Scientist: The surface this nanobody covers is a helix and nearby strands, mixing lysines with hydrophobic side chains, on a bacterial polymerase nucleotidyl transferase domain-containing protein.

The target is MKSILKKTLKEVVAKITKHLNPEKIILFGSYAYGKPGEDSDLDLFIVMESDERASKRRIKVSRLFWDRQMPMDFVVKTPSEVSERLAMGDPFVKKIIEKGKILYERKIN

The starting nanobody is QVQLQESGGGLVQAGGSLRLSCAASGNISDFNKVGWYRQAPGKEREFVASIIVVLGPDYADSVKGRFTISRDNAKNTVYLQMNSLKPEDTAVYYCAVSRLLFAEDDDDYNYWGQGTQVTVSS

In silico complex, binder last:
Amino acid sequence: MKSILKKTLKEVVAKITKHLNPEKIILFGSYAYGKPGEDSDLDLFIVMESDERASKRRIKVSRLFWDRQMPMDFVVKTPSEVSERLAMGDPFVKKIIEKGKILYERKIN
Amino acid sequence: QVQLQESGGGLVQAGGSLRLSCAASGNISDFNKVGWYRQAPGKEREFVASIIVVLGPDYADSVKGRFTISRDNAKNTVYLQMNSLKPEDTAVYYCAVSRLLFAEDDDDYNYWGQGTQVTVSS
């Protein structure tokens, strides 16, 4: 189980960074906070610039993982959307930023 | 800013044991990967062991079965129990922490310790 999880998370980082230009990739939900069950999704939060609406972004990311061995859910927000939701006190985004596990972060310069 | 301080190194005969400690001045639960690396004279620094949050411990093949990494979040300390030591284990041992789950290169780590010498005599 943990070797499949490690392989899957490394594949997430590799494929998203290769095909998209993320600023940050964060694991959240039960795999990040404690107690995943057998049917738990890998919940992945991706911060990247995009001109597309949120549902199109999610579909684009999902297509990179067509052969996945684990169920995955993706949330894709732009950096300004993240800033806006944090300023409004959105508890969903706040928990992800504060308690989520960073898989990838673009290096400054 | 977090400072890391290793201790527990020293001289030991082959077959012996040592326990390394890495004390952090800050909260190690803020980091997603903690690890031990080592560097022998004239060689590149190499991976020894790590704990990645959600994934658990991982070991270099050369130490698997002999070394055990652990951490105590309440004491802000990471440990490396080293058993069945060999002369090839002689090196300076460094602890490191990263906010990234998959830190690999030196600059992926936010903080490094100063190192502790381990010398295994035959």
């Amino acid at each position: 189980m943990k070797s499949i999880l490690k392989k899957t998370l490394k594949e997430v980082v590799a494929k998203i960074t290769k095909h998209l230009n993320p600023e940050k990739i964060i694991l959240f939900g039960s795999y990040a906070y404690g107690k995943p069950g057998e049917d738990s999704d890998l919940d992945l939060f991706i911060v990247m610039e995009s001109d597309e609406r949120a549902s199109k972004r999610r579909i684009k990311v999902s297509r990179l993982f067509w052969d996945r061995q684990m169920p995955m859910d993706f949330v894709v927000k732009t950096p300004s959307e993240v800033s806006e939701r944090l300023a409004m006190g959105d508890p969903f985004v706040k928990k992800i930023i504060e308690k989520g596990k960073i898989l990838y972060e673009r290096k400054i310069n | 800013q977090v400072q890391l301080q290793e201790s527990g190194g020293g001289l030991v005969q082959a077959g012996g044991s040592l326990r390394l400690s890495c004390a952090a001045s800050g909260n190690i639960s803020d980091f997603n990967k903690v690890g031990w690396y080592r560097q022998a004279p004239g060689k590149e620094r190499e991976f020894v062991a790590s704990i990645i949050v959600v994934l658990g411990p991982d070991y270099a093949d050369s130490v698997k079965g002999r070394f055990t990494i652990s951490r105590d979040n309440a004491k802000n300390t990471v440990y490396l129990q080293m058993n069945s030591l060999k002369p090839e284990d002689t090196a300076v041992y460094y602890c490191a922490v990263s906010r990234l789950l998959f830190a690999e290169d030196d600059d992926d780590y936010n903080y490094w310790g100063q190192g502790t010498q381990v010398t295994v005599s035959s």

Colleague: All structures and outcomes here are computed predictions, not measurements. Numbering is sequential along each chain, with no antibody scheme.

Scientist: The first candidate swaps L100->G and F102->L in CDR3. What happens?

Colleague: The pair is predicted to be damaging. Binder L100 rests against target Y104, and binder F102 against helix residues L9, K10 and V13, but the candidate has no reliable placement. Both swaps remove hydrophobic surface, and glycine may loosen the loop; their effects can't be separated.

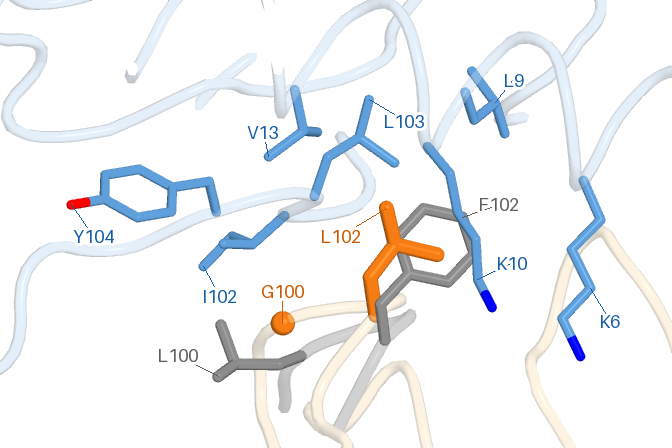
L100->G and F102->L near target L9, K10, V13 and Y104, with old side chains gray, new ones orange and target residues blue. Throughout, dashed lines are the polar contacts of just the one model drawn; the text goes by what most predictions agree on, which may be fewer bonds.

Scientist: What about N32->S in CDR1?

Colleague: It is expected to help greatly, and becomes the best design so far. Asparagine grazes target K101 and I102, serine only K101. No gained contact explains this, though a smaller residue may ease crowding beside the strand.

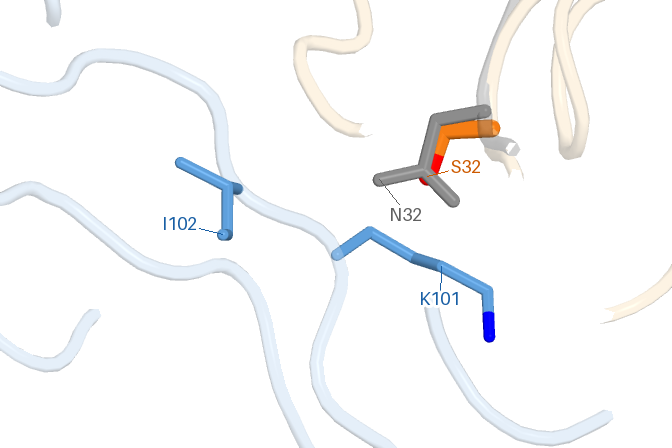
N32->S beside target K101 and I102.

Scientist: Keeping S32, what do L55->R, P57->D and D58->G do in CDR2?

Colleague: They are predicted to be very damaging. Binder L55 lies against target L5 and K6, D58 forms a salt bridge with K6, and P57 makes no lasting contact. The candidate's position is uncertain, but adding a positive charge near K6 while removing its acidic partner could be costly.

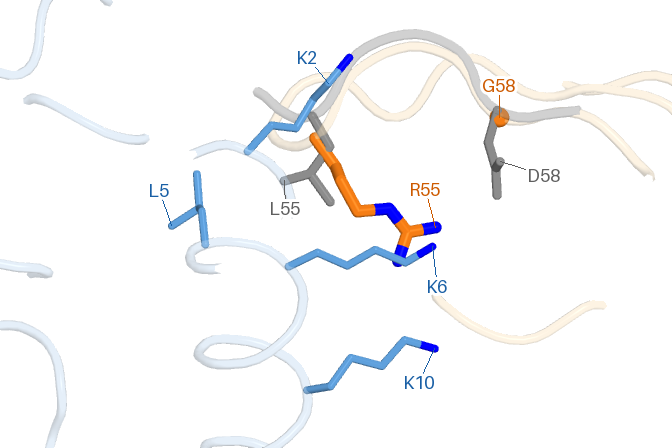
L55->R and D58->G near target L5 and K6, with the variant laid onto the earlier design's pose.

Scientist: And F102->V alone?

Colleague: Expect it to hurt badly. Like phenylalanine in the best design so far, valine touches target L9 and K10, yet binder D107 loses its salt bridge to target K107. Perhaps the short, branched side chain shifts CDR3.

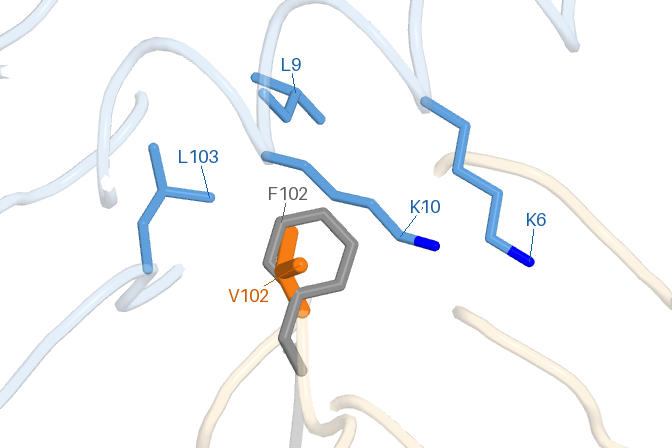
F102->V beside target L9 and K10.

Scientist: How does L101->F fare, next door?

Colleague: It is predicted to be damaging. Binder L101 contacts target K101 and L103 and makes a backbone-to-backbone hydrogen bond with I102. Phenylalanine keeps all that and reaches L9, so the contacts don't explain the setback. The ring may fit less comfortably between helix and strand.

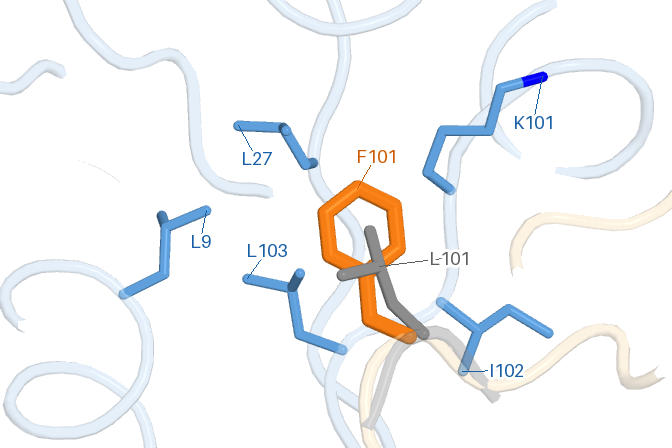
L101->F among target L9, K101, I102 and L103.

Scientist: What of S32->D, G56->W and L101->W together?

Colleague: They are expected to hurt severely. Binder S32 brushes target K101, G56 brushes K2, and L101 holds the strand. The candidate cannot be placed with confidence. Two tryptophans may crowd the interface, though the new acid could also contribute.

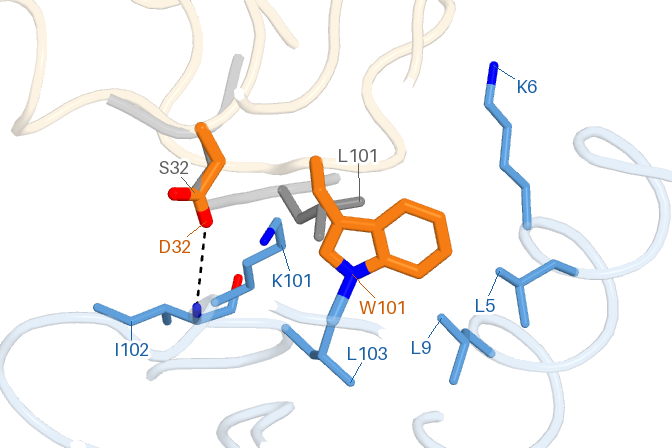
S32->D and L101->W near target K101, I102 and L103.

Scientist: And S32->E by itself?

Colleague: That is predicted to be highly damaging. Serine's light touch on target K101 gives way to an uncertain binding arrangement, so a nearby lysine doesn't guarantee a salt bridge. Together with the asparagine result, this suggests the position prefers something small and neutral.

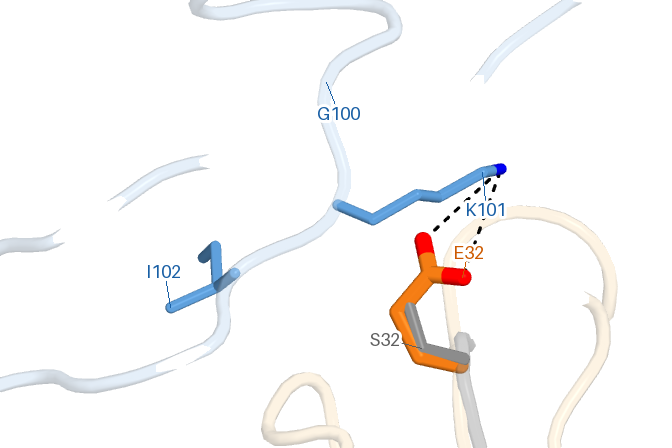
S32->E near target K101 and I102.

Scientist: How about L55->E, G56->Y and D108->N?

Colleague: This candidate is expected to hurt a great deal. It replaces the leucine covering target L5 and K6, enlarges the glycine beside K2, and neutralizes an acid paired with K107. No dependable structure of the complex emerges, and any of these could matter.

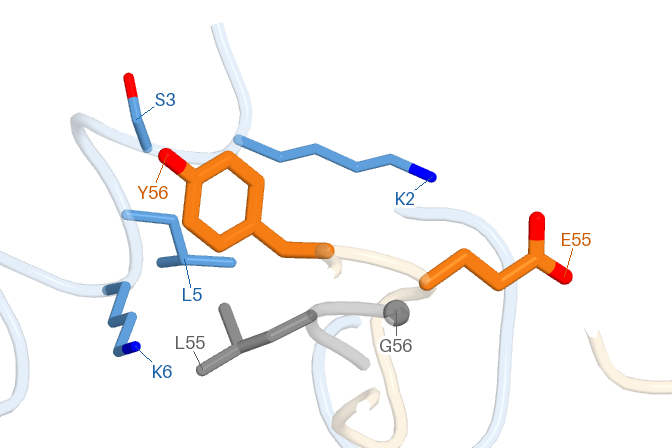
L55->E and G56->Y near target K2, L5 and K6.

Scientist: Suppose we take V54->F, D58->Y and F102->W?

Colleague: The prediction is that they are strongly damaging. Binder V54 skims target L5, Y31 and A32, D58 pairs with K6, and F102 covers L9 and K10. Where the candidate sits is unclear. Tyrosine cannot keep the salt bridge, and the larger rings may not fit.

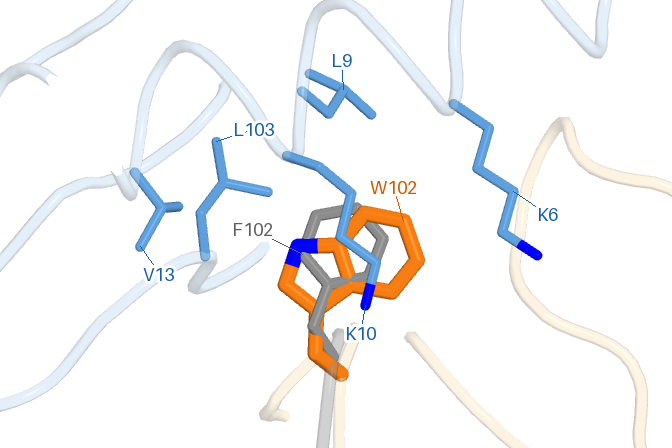
F102->W near target L9, K10 and V13.

Scientist: What happens with L55->S, G56->Q and R99->E?

Colleague: They are expected to hurt substantially. Binder L55 and G56 meet the start of the target helix, while R99 in CDR3 just reaches I102. The candidate finds no trustworthy position. Serine offers little to target L5, but losing glycine's flexibility or reversing a charge might matter as much.

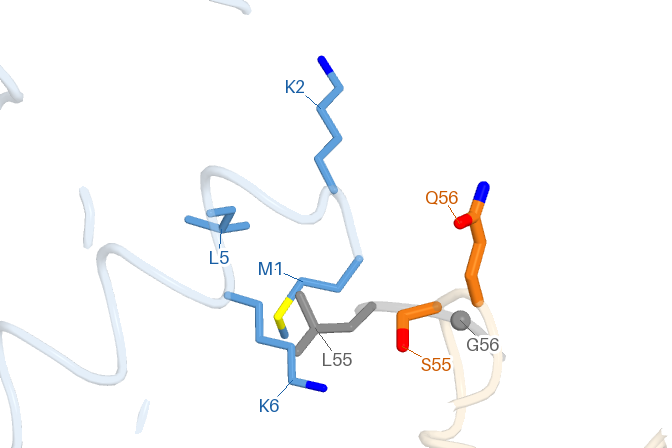
L55->S and G56->Q near target K2, L5 and K6.

Scientist: And P57->T with L100->F?

Colleague: That pair is predicted to be damaging. Neither residue at binder position 57 makes lasting contact. Binder L100 sits against target I102 and Y104, whereas phenylalanine meets I102 and E105, and the salt bridge from binder D107 to K107 disappears. The ring may displace CDR3, although the proline swap isn't ruled out.

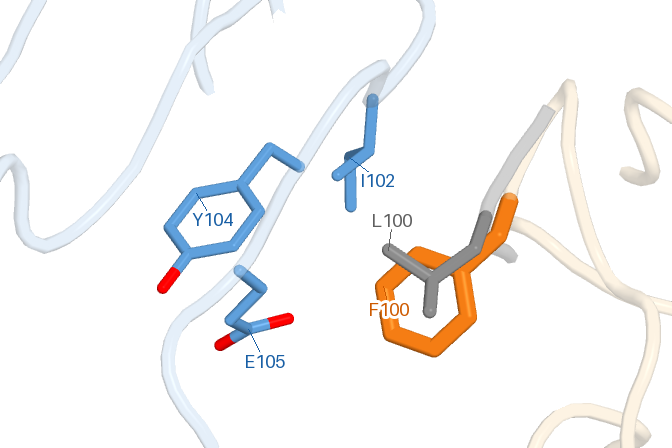
L100->F beside target I102, Y104 and E105.

Scientist: What about L55->H, F102->V and D108->E?

Colleague: Expect these to hurt heavily. The original residues meet target L5 and K6, L9 and K10, and K107, respectively; the new contacts are too uncertain to describe. F102->V is already very damaging alone, so this says little about the other swaps.

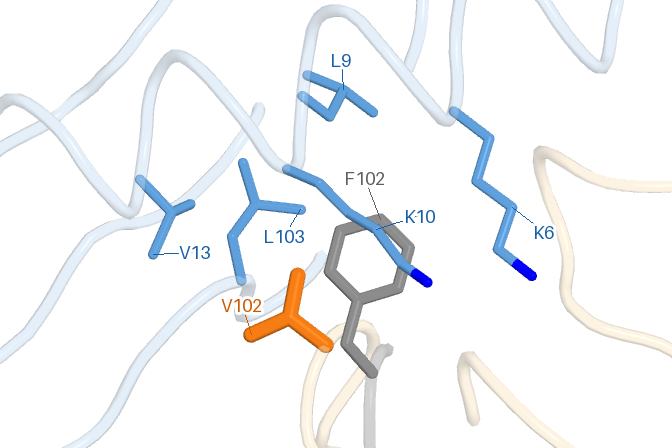
F102->V near target L9, K10 and L103.

Scientist: How do D58->E and F102->L fare?

Colleague: They are predicted to be advantageous, and join S32 in the best design so far. Binder E58 keeps the salt bridge to target K6 and now also lies against it, plausibly thanks to its extra length. Binder L102 retains L9 and K10 and adds L103, linking helix and strand. Neither swap earns the credit alone, but leucine's success here suggests glycine is the likelier problem in the first candidate.

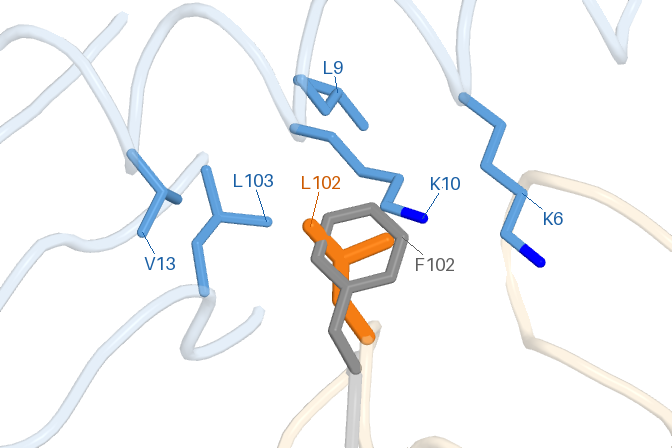
F102->L among target L9, K10 and L103.

Scientist: From that design, what do R99->W and L101->S do?

Colleague: They are expected to hurt sharply. Binder R99 only grazes target I102, while L101 bonds to its backbone and contacts K101 and L103. The candidate's placement is unreliable. Serine could still make a backbone bond, but lacks the hydrophobic bulk to cover L103; tryptophan may also disturb the loop.

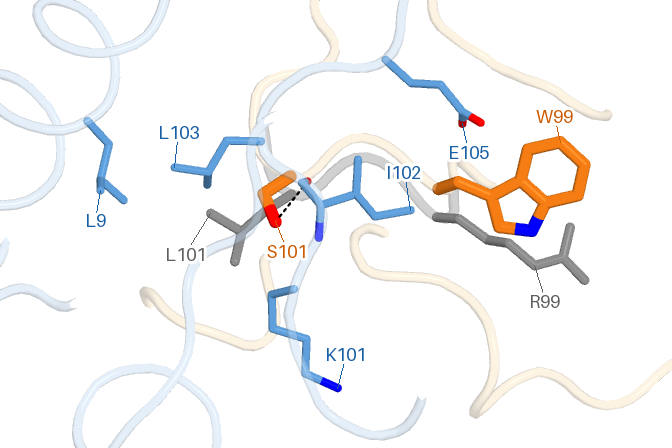
R99->W and L101->S near target K101, I102 and L103.

Scientist: And V34->L in CDR1, with I52->L and V54->I in CDR2?

Colleague: Together they are predicted to be advantageous, and all carry forward. Binder position 34 has no lasting target contact either way. L52 meets target K6, where isoleucine has no steady contact. V54 only skims K2, L5, Y31, A32 and K101, whereas I54 settles against K101 and makes a backbone hydrogen bond to K2. Binder L101 loses target K101 and L102 loses L103, but a closer CDR2 fit may outweigh that. No swap is isolated.

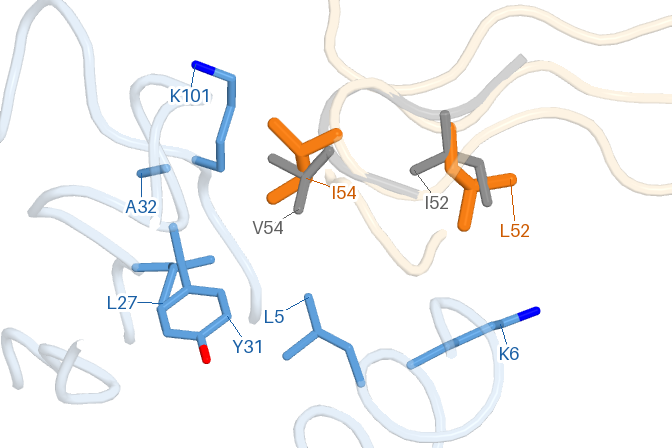
I52->L and V54->I near target K6, Y31, A32 and K101.

Scientist: Then what of L52->Y and I54->V?

Colleague: They are predicted to be very damaging. Binder Y52 keeps contact with target K6 and adds a hydrogen bond to it, and L102 regains L103. However, V54 rests on A32, giving up isoleucine's bond to K2 and contact with K101. Those losses may outweigh the gains, or tyrosine may be too bulky.

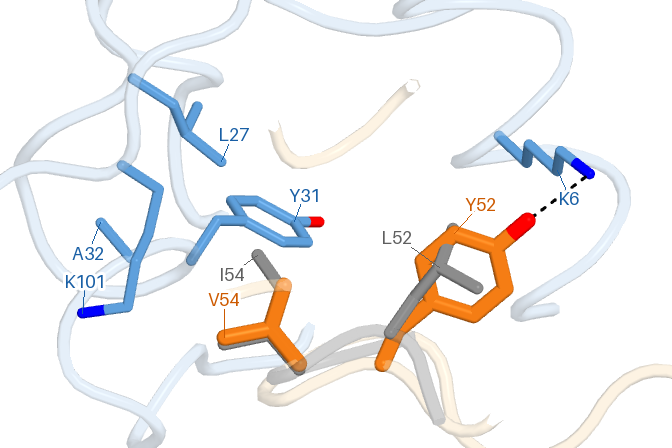
L52->Y and I54->V near target K6, A32 and K101.

Scientist: Which design is best overall?

Colleague: The one carrying N32->S, V34->L, I52->L, V54->I, D58->E and F102->L. It is predicted to be far better than the start, with a confidently modelled interface.

Its sequence is QVQLQESGGGLVQAGGSLRLSCAASGNISDFSKLGWYRQAPGKEREFVASILVILGPEYADSVKGRFTISRDNAKNTVYLQMNSLKPEDTAVYYCAVSRLLLAEDDDDYNYWGQGTQVTVSS

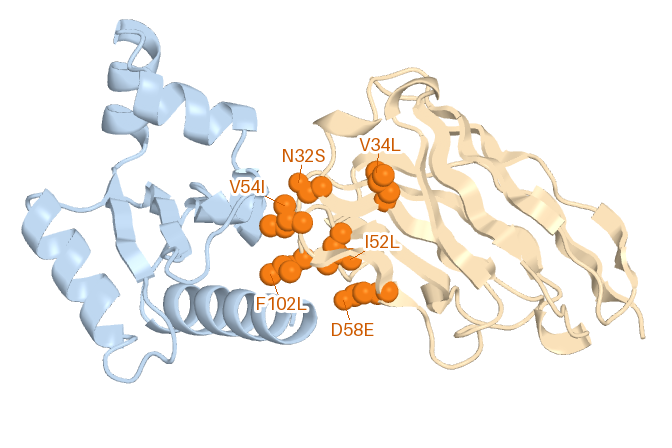
The whole final complex, with the target pale blue, the binder pale orange and side chains that differ from the start as orange spheres.

Scientist: So what does this target want from a binder?

Colleague: The predictions favor medium-sized aliphatic side chains bordered by acids. In CDR3, binder L100 covers target I102 and Y104, L101 covers L103 and bonds to the I102 backbone, and L102 meets K6, L9 and K10. In CDR2, L52 and L55 lie against the helix, while V53 and I54 meet K101, consistent with lysine's hydrocarbon stem acting as hydrophobic surface. The acids pair with lysine tips: binder E58 with K6, E104 with K10, and D107 and D108 with K107. Position 32 does best with small, neutral serine.

The predictions disfavor glutamate at binder position 32, phenylalanine at 101 and valine at 102. Added aromatic bulk elsewhere, polar replacements for L55 and removal of the acids also look unfavorable, though that evidence comes only from combined swaps.